# Designing a minibinder against a nuclear transport factor 2 family protein

The target is a nuclear transport factor 2 family protein from Chloroflexota.

Target sequence: MITNESVSLWLANYVEAWKSYDPDAIGALFSEDAHYYYSPYSEPLEGRETIVASWLENRDKAGTYTAEYRVIATNGNLVVTSGRSSYFEDDGKTLVREYDNVFVIEFDDTGKCSLFKEWYMKNPNNKA

Starting binder sequence: PPAKDLTDEQLEEALERFVRRMEASGRRYSLREAFRRALARYAINYQDDRLLRRAWRYLREHLPGAEGSDDDFPF

The two are predicted to dock like this:
């Protein structure tokens, strides 16, 4: 049974795996047969190996982004989160773009993500 | 991580790799299915209409056996 605490830890691990791009850290987030949607309009990535490969093929440059996510609703093993990711120039300070998002996540009995869906929206006003 | 804001050159490089993967897999996809999988594989920003339409046209022109028109474009 998932809890807000276990989901918050999973979200922290998600951000750390993203920062490190360690394939084992990325893989540890997902069940073997997980389905992963970068958006609602695409086919899912199917399976842990495909998800890991996709993250590694689409790397964000180290030190140029931040992200924060929080649980906003749960129903059994189904969780909804909201959050924001922000991207910066190489100085790590000058905002280039940012996204608000919602995650819909299902967890399996071992606490791994078996379904991940992101709805995201790019801030259209990326200028000061 | 959110979808990517690719340049035209980066998009075409990604889609060239994608077409090669589709050919090597031996699986057949409609143009719509191939498009959705490319969006997923390369985290293409679904909110960028120009980028989406460029990706669609690239796949139509380069994916063997794909059929579809711009009227079939899902966005």
């Amino acid at each position: 049974m998932i809890t807000n605490e276990s989901v918050s830890l999973w979200l922290a691990n998600y951000v750390e795996a993203w920062k490190s791009y360690d394939p084992d850290a990325i893989g540890a987030l997902f069940s073997e047969d997980a389905h992963y949607y970068y958006s609602p309009y695409s086919e899912p990535l199917e399976g842990r190996e495909t998800i890991v490969a996709s993250w590694l093929e689409n790397r964000d440059k180290a030190g140029t982004y931040t992200a924060e996510y929080r649980v906003i609703a749960t129903n059994g093993n189904l969780v909804v989160t909201s959050g924001r990711s922000s991207y910066f120039e190489d100085d790590g300070k000058t905002l280039v773009r940012e996204y608000d998002n919602v995650f819909v996540i299902e967890f399996d009995d071992t606490g791994k993500c078996s379904l991940f869906k992101e709805w995201y929206m790019k801030n259209p006003n990326n200028k000061a | 991580p959110p979808a990517k804001d690719l340049t035209d050159e980066q998009l075409e490089e990604a889609l060239e790799r994608f077409v090669r993967r589709m050919e090597a897999s031996g699986r057949r996809y409609s143009l719509r299915e191939a498009f959705r999988r490319a969006l997923a594989r390369y985290a293409i920003n679904y909110q960028d209409d120009r980028l989406l339409r460029r990706a669609w046209r690239y796949l139509r022109e380069h994916l063997p056996g794909a059929e579809g028109s711009d009227d079939d474009f899902p966005f």

All structures and binding effects described here are computed predictions rather than experimental measurements.

Mutant 1. N45->S is predicted to make no real difference to binding. In this binder loop, both asparagine and the shorter serine hydrogen-bond to target Y120, so a small polar side chain seems sufficient. Binder D5 also loses its salt bridge to target R97, without evident cost. The starting design remains the best design so far.

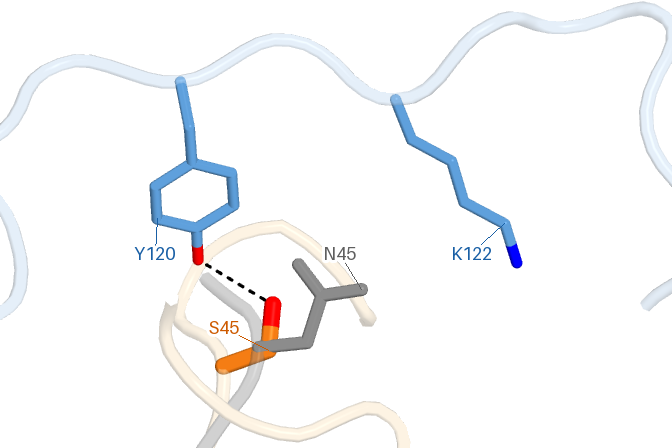
Binder mutation N45->S near target Y120 and K122, with the old side chain in gray, the new one in orange and target residues in blue. In every panel, a dashed line is a polar contact in that particular model; the text counts only contacts that most of the models share.

Mutant 2. R41->H leaves the binder's predicted hold on the target as it was. In the binder's second helix, arginine forms a salt bridge with target E57, and its backbone hydrogen-bonds to target S54 and N58. Histidine keeps the backbone bonds, replaces the bridge with a hydrogen bond and rests against target A53 and S54. The trade appears even, and R41 stays.

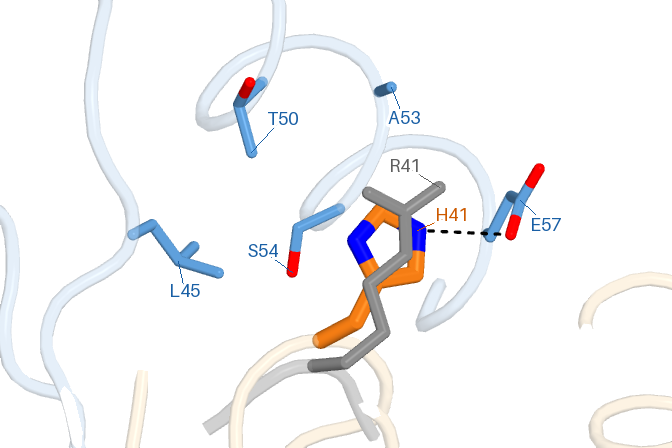
Binder mutation R41->H beside target A53, S54 and E57.

Mutant 3. Our model estimates that F75->M does not change binding. The phenylalanine ending the binder chain lies against target Y41, whereas methionine only grazes it. This terminal contact probably contributes little, and the mutation is not kept.

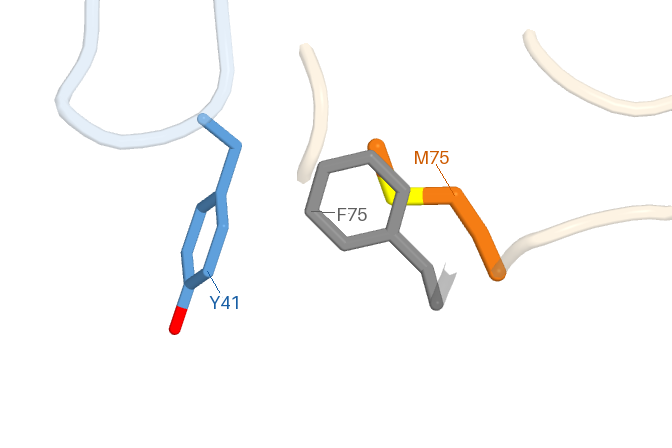
Binder mutation F75->M beside target Y41.

Mutant 4. The P2->A mutant probably binds about as well as the starting design. Proline, in the binder's N-terminal loop, nestles against target W18, Y87 and Y99. Alanine loses W18 but retains both tyrosines and adds a backbone hydrogen bond to Y87, while binder N45 loses its bond to target Y120. The proline ring appears dispensable, but with no gain the mutation is set aside.

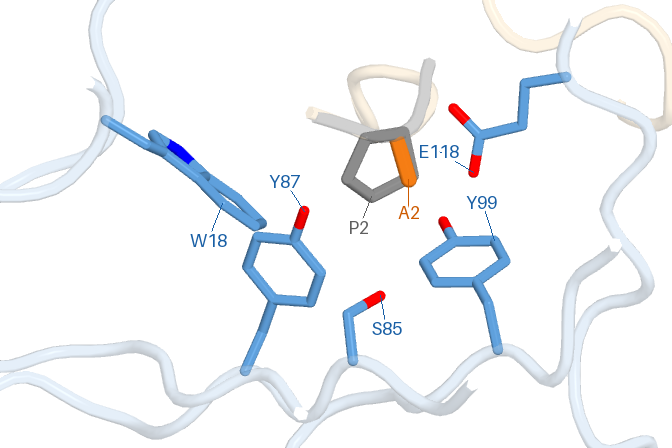
Binder mutation P2->A among target W18, Y87 and Y99.

Mutant 5. If P1->S and R41->P are made together, the binder is expected to bind worse. The model cannot place this mutant reliably, so its contacts are unknown. Serine removes a nonpolar ring that sat against target Y14, W18 and W55, while proline at 41 removes the bridge to target E57 and may distort the binder's second helix. Either could be responsible, and neither is kept.

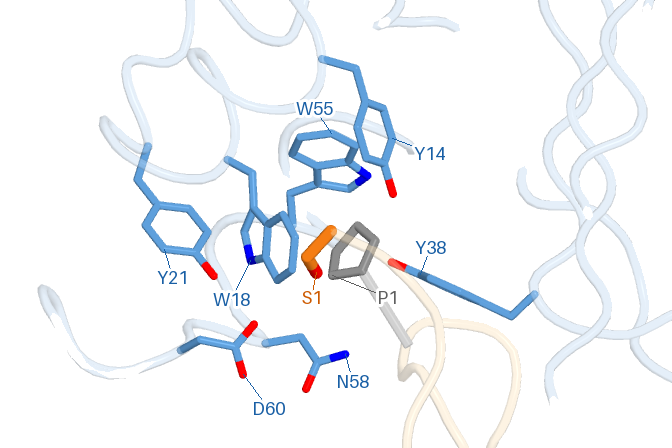
Binder mutation P1->S near target Y14, W18 and W55.

Mutant 6. R41->F is predicted to make the binder bind better. Phenylalanine gives up the salt bridge but keeps the backbone bonds to target S54 and N58, and its ring lies along T50, A53, S54 and E57 of a target helix. Covering this surface with a large nonpolar ring seems worth more than pairing with E57, and the smaller, more polar histidine covered less of it. Elsewhere, binder P2 gains contact with target Y120, binder Q47 loses a hydrogen bond to that residue's backbone, and binder D5 parts from target R97. This mutant becomes the best design so far.

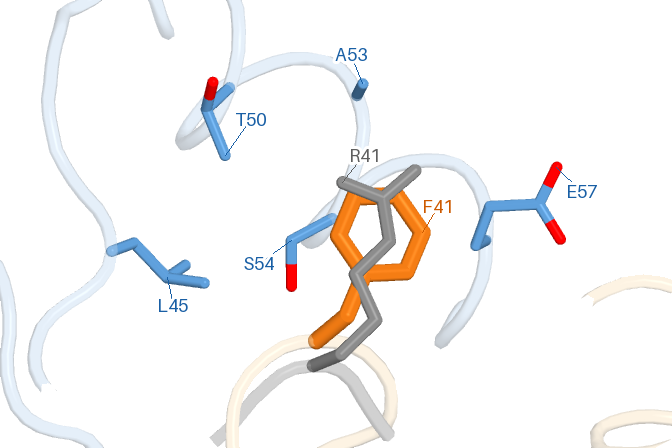
Binder mutation R41->F beside target T50, A53, S54 and E57.

Mutant 7. P2->Q with L6->Y leaves the predicted hold tighter than that of the best design so far. Glutamine loses contact with target W18 but still lies against Y87, Y99 and Y120, and its amide hydrogen-bonds to S85 and E118 on the target's strands. Further along the same binder loop, leucine had no stable partner, whereas tyrosine hydrogen-bonds to target N58. The added polar contacts plausibly explain the gain, although the credit cannot be divided. Both mutations are carried forward.

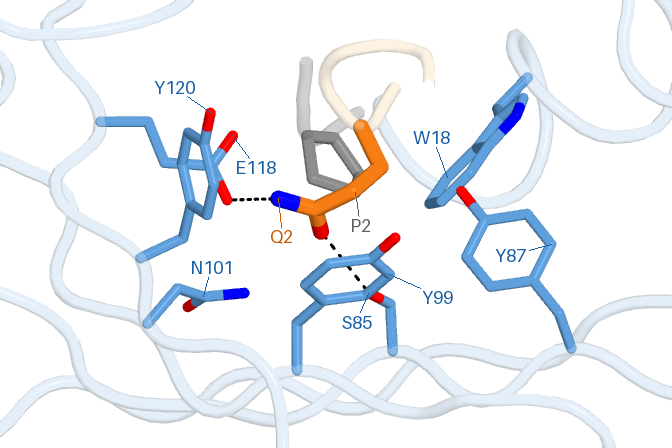
Binder mutation P2->Q among target S85, Y87, Y99, E118 and Y120.

Mutant 8. Our model estimates that Y42->A boosts binding greatly. The tyrosine, in the binder's second helix, pressed against target E57, while alanine just brushes target N58. Binder R17 exchanges a salt bridge with target E57 for a hydrogen bond to its backbone, and binder Q2 loses its bond to target E118. These contacts do not explain so large a gain. Perhaps removing the ring relieves crowding, or alanine steadies the helix. A42 joins F41, Q2 and Y6 in the best design so far.

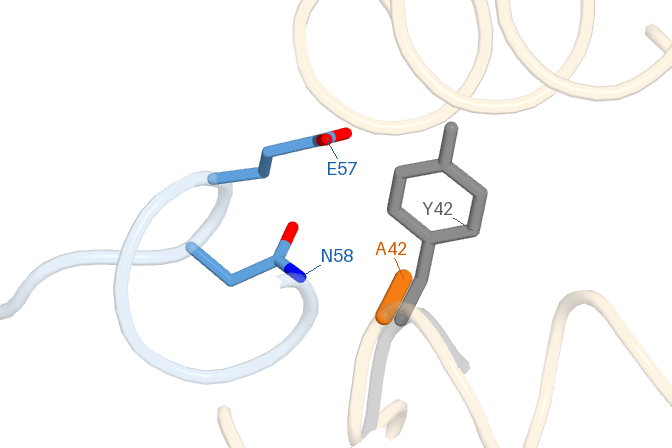
Binder mutation Y42->A near target E57 and N58.

Mutant 9. The M22->A mutant probably binds about as well as the best design so far. Neither side chain at this position in the binder's first helix makes lasting contact with the target, which is consistent with the neutral result. M22 is retained.

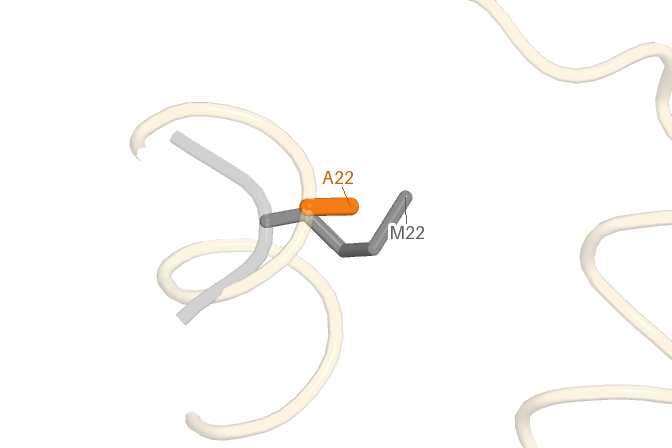
Binder mutation M22->A, with no target residue close enough to be drawn.

Mutant 10. If F41->M is made, the binder is expected to bind worse. In the best design so far, phenylalanine reaches target L45 as well as T50, A53, S54 and E57. Methionine preserves the backbone bonds but lies against only A53 and S54. Nonpolar character alone thus seems insufficient, as a slender, flexible chain covers less than a broad ring. F41 stays.

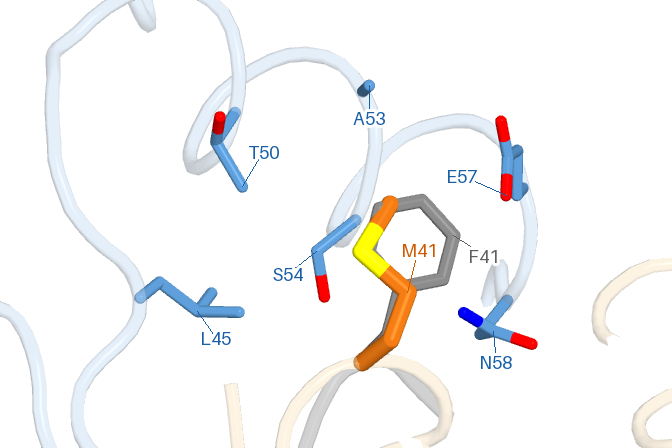
Binder mutation F41->M beside target L45, T50, A53, S54 and E57.

Mutant 11. F41->R, a return to the starting residue, is predicted to make the binder bind far worse. Arginine restores the salt bridge to target E57 and keeps the backbone bonds, and binder Q47 regains contact with target Y120. All the packing of the ring is lost, however. The result supports the inference that covering this patch matters more than pairing with its charge, and F41 is again retained.

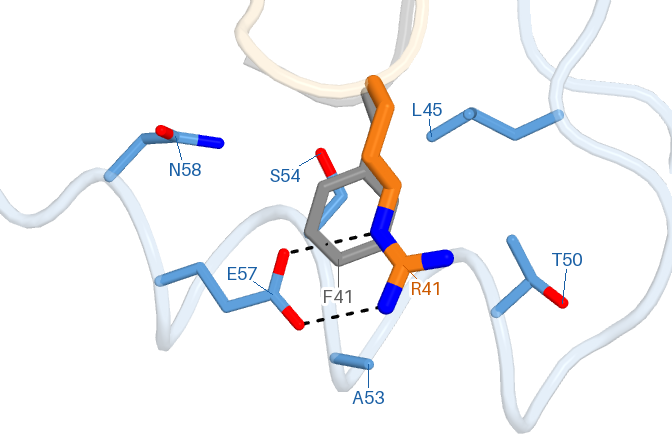
Binder mutation F41->R beside target L45, T50, A53, S54 and E57.

Mutant 12. Q2->V with A43->W leaves the predicted hold much looser. Valine touches target W18, Y87 and Y99 but loses the hydrogen bond to S85 and the contact with Y120. In the loop after the binder's second helix, alanine touched only target Y38. Tryptophan also reaches Y36, W55 and N58, and forms hydrogen bonds with Y38 and S54. Other contacts shift: binder D5 trades target Y99 for R97, binder R36 gains target Y41 and S42, and binder A40 leaves target E43. The indole may displace its neighbors, or the lost glutamine may matter more. Both mutations are dropped.

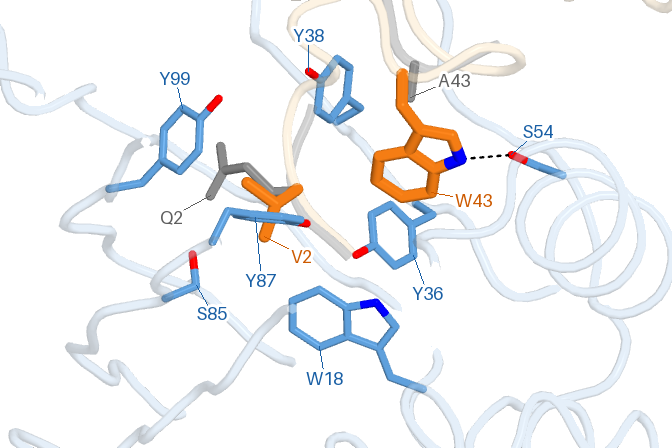
Binder mutations Q2->V and A43->W with target W18, Y36, Y38, S54, S85, Y87 and Y99.

Mutant 13. Our model estimates that Q2->Y with A43->I sharply diminishes binding. No dependable arrangement of the complex emerges. Tyrosine may be too bulky to sit where glutamine bonds to target S85, and branched isoleucine may crowd target Y38. As in the previous mutant, both positions change at once, so neither can be singled out. Q2 and A43 stay.

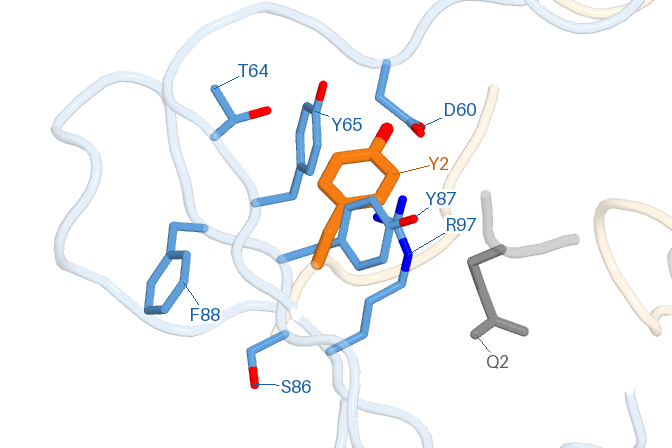
Binder mutation Q2->Y, laid onto the earlier design's pose, near target D60, Y87 and R97.

Mutant 14. The mutant combining R21->Y and A40->L probably binds far worse. Its position on the target is too uncertain to assign contacts. Tyrosine cannot reproduce the salt bridge from the binder's first helix to target E57, and leucine adds bulk where alanine, in the second helix, sits against target E43. Either change could contribute, and neither is adopted.

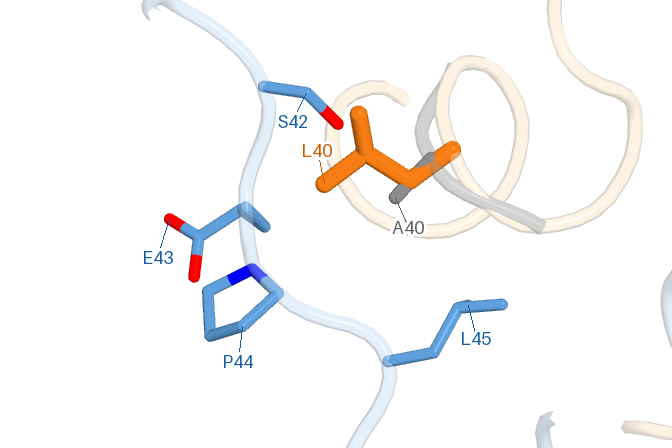
Binder mutation A40->L, laid onto the earlier design's pose, beside target S42, E43, P44 and L45.

Mutant 15. If R21->L and A40->L are made together, the binder is expected to bind far worse. Binder L21 finds no stable partner, although binder R17 now bridges to target E57 and binder Q47 touches target Y120. Binder L40 lies against target E43 and L45, while its neighbor F41 loses target L45, T50 and A53. This suggests that the leucine pushes the ring off its patch. Both mutants containing L40 also lack R21, however, so the cause is not isolated. The pair is discarded.

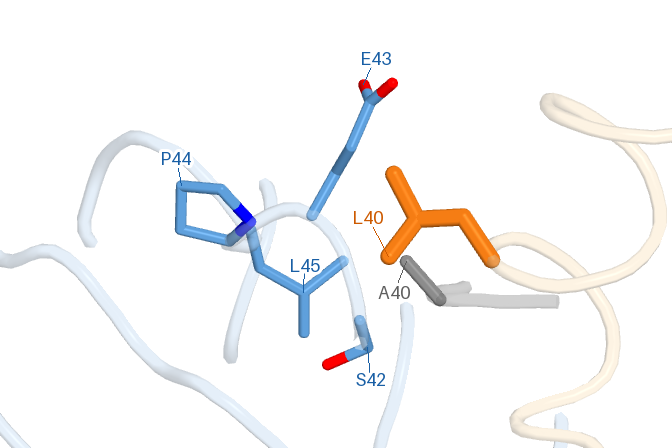
Binder mutation A40->L beside target S42, E43, P44 and L45.

Mutant 16. N45->F is predicted to make the binder bind far worse. The model finds no convincing placement for it. A phenyl ring cannot replace asparagine's hydrogen bond to target Y120, but the P2->A mutant lost that bond without evident cost. Since serine was also tolerated here, the ring's bulk or nonpolar character is the likelier problem. N45 stays.

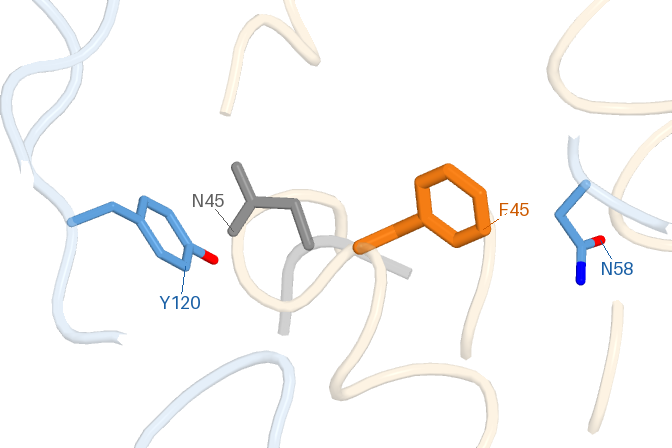
Binder mutation N45->F, laid onto the earlier design's pose, near target N58 and Y120.

The best design overall is mutant 8, which carries P2->Q, L6->Y, R41->F and Y42->A. It is predicted to bind far better than the starting design, and its interface is modelled with confidence.

Final binder sequence: PQAKDYTDEQLEEALERFVRRMEASGRRYSLREAFRRALAFAAINYQDDRLLRRAWRYLREHLPGAEGSDDDFPF

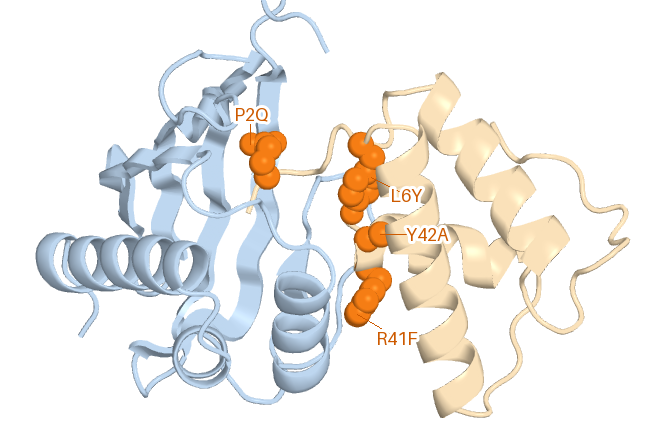
The final complex, with the target in pale blue, the binder in pale orange and the side chains that differ from the start as orange spheres.

The predictions favor a binder that engages this target through both its N-terminal loop and the end of its second helix. In the loop, binder P1 rests against target Y14, W18 and W55, while Q2 lies among target Y87, Y99 and Y120 and hydrogen-bonds to S85. Binder K4 and D5 pair with the opposite charges of target D60 and K122. Glutamine at 2 was favored together with tyrosine at 6, although Y6 keeps no steady target contact in the final model.

The clearest preferences are for a broad nonpolar ring at binder position 41, covering target L45, T50, A53, S54 and E57, and for alanine over tyrosine at 42. Position 45 suits a small polar residue facing target Y120. Binder R21 and R36 supply salt bridges to target E57 and E43, and binder Y46 lies against target S39 and Y41. The substitutions at binder positions 22 and 75 made little predicted difference.

The predictions argue against arginine or methionine in place of F41, and against phenylalanine at 45. More tentatively, because these mutations were tested only in pairs, they discourage enlarging A40 or A43, replacing R21 or Q2, and combining serine at 1 with proline at 41.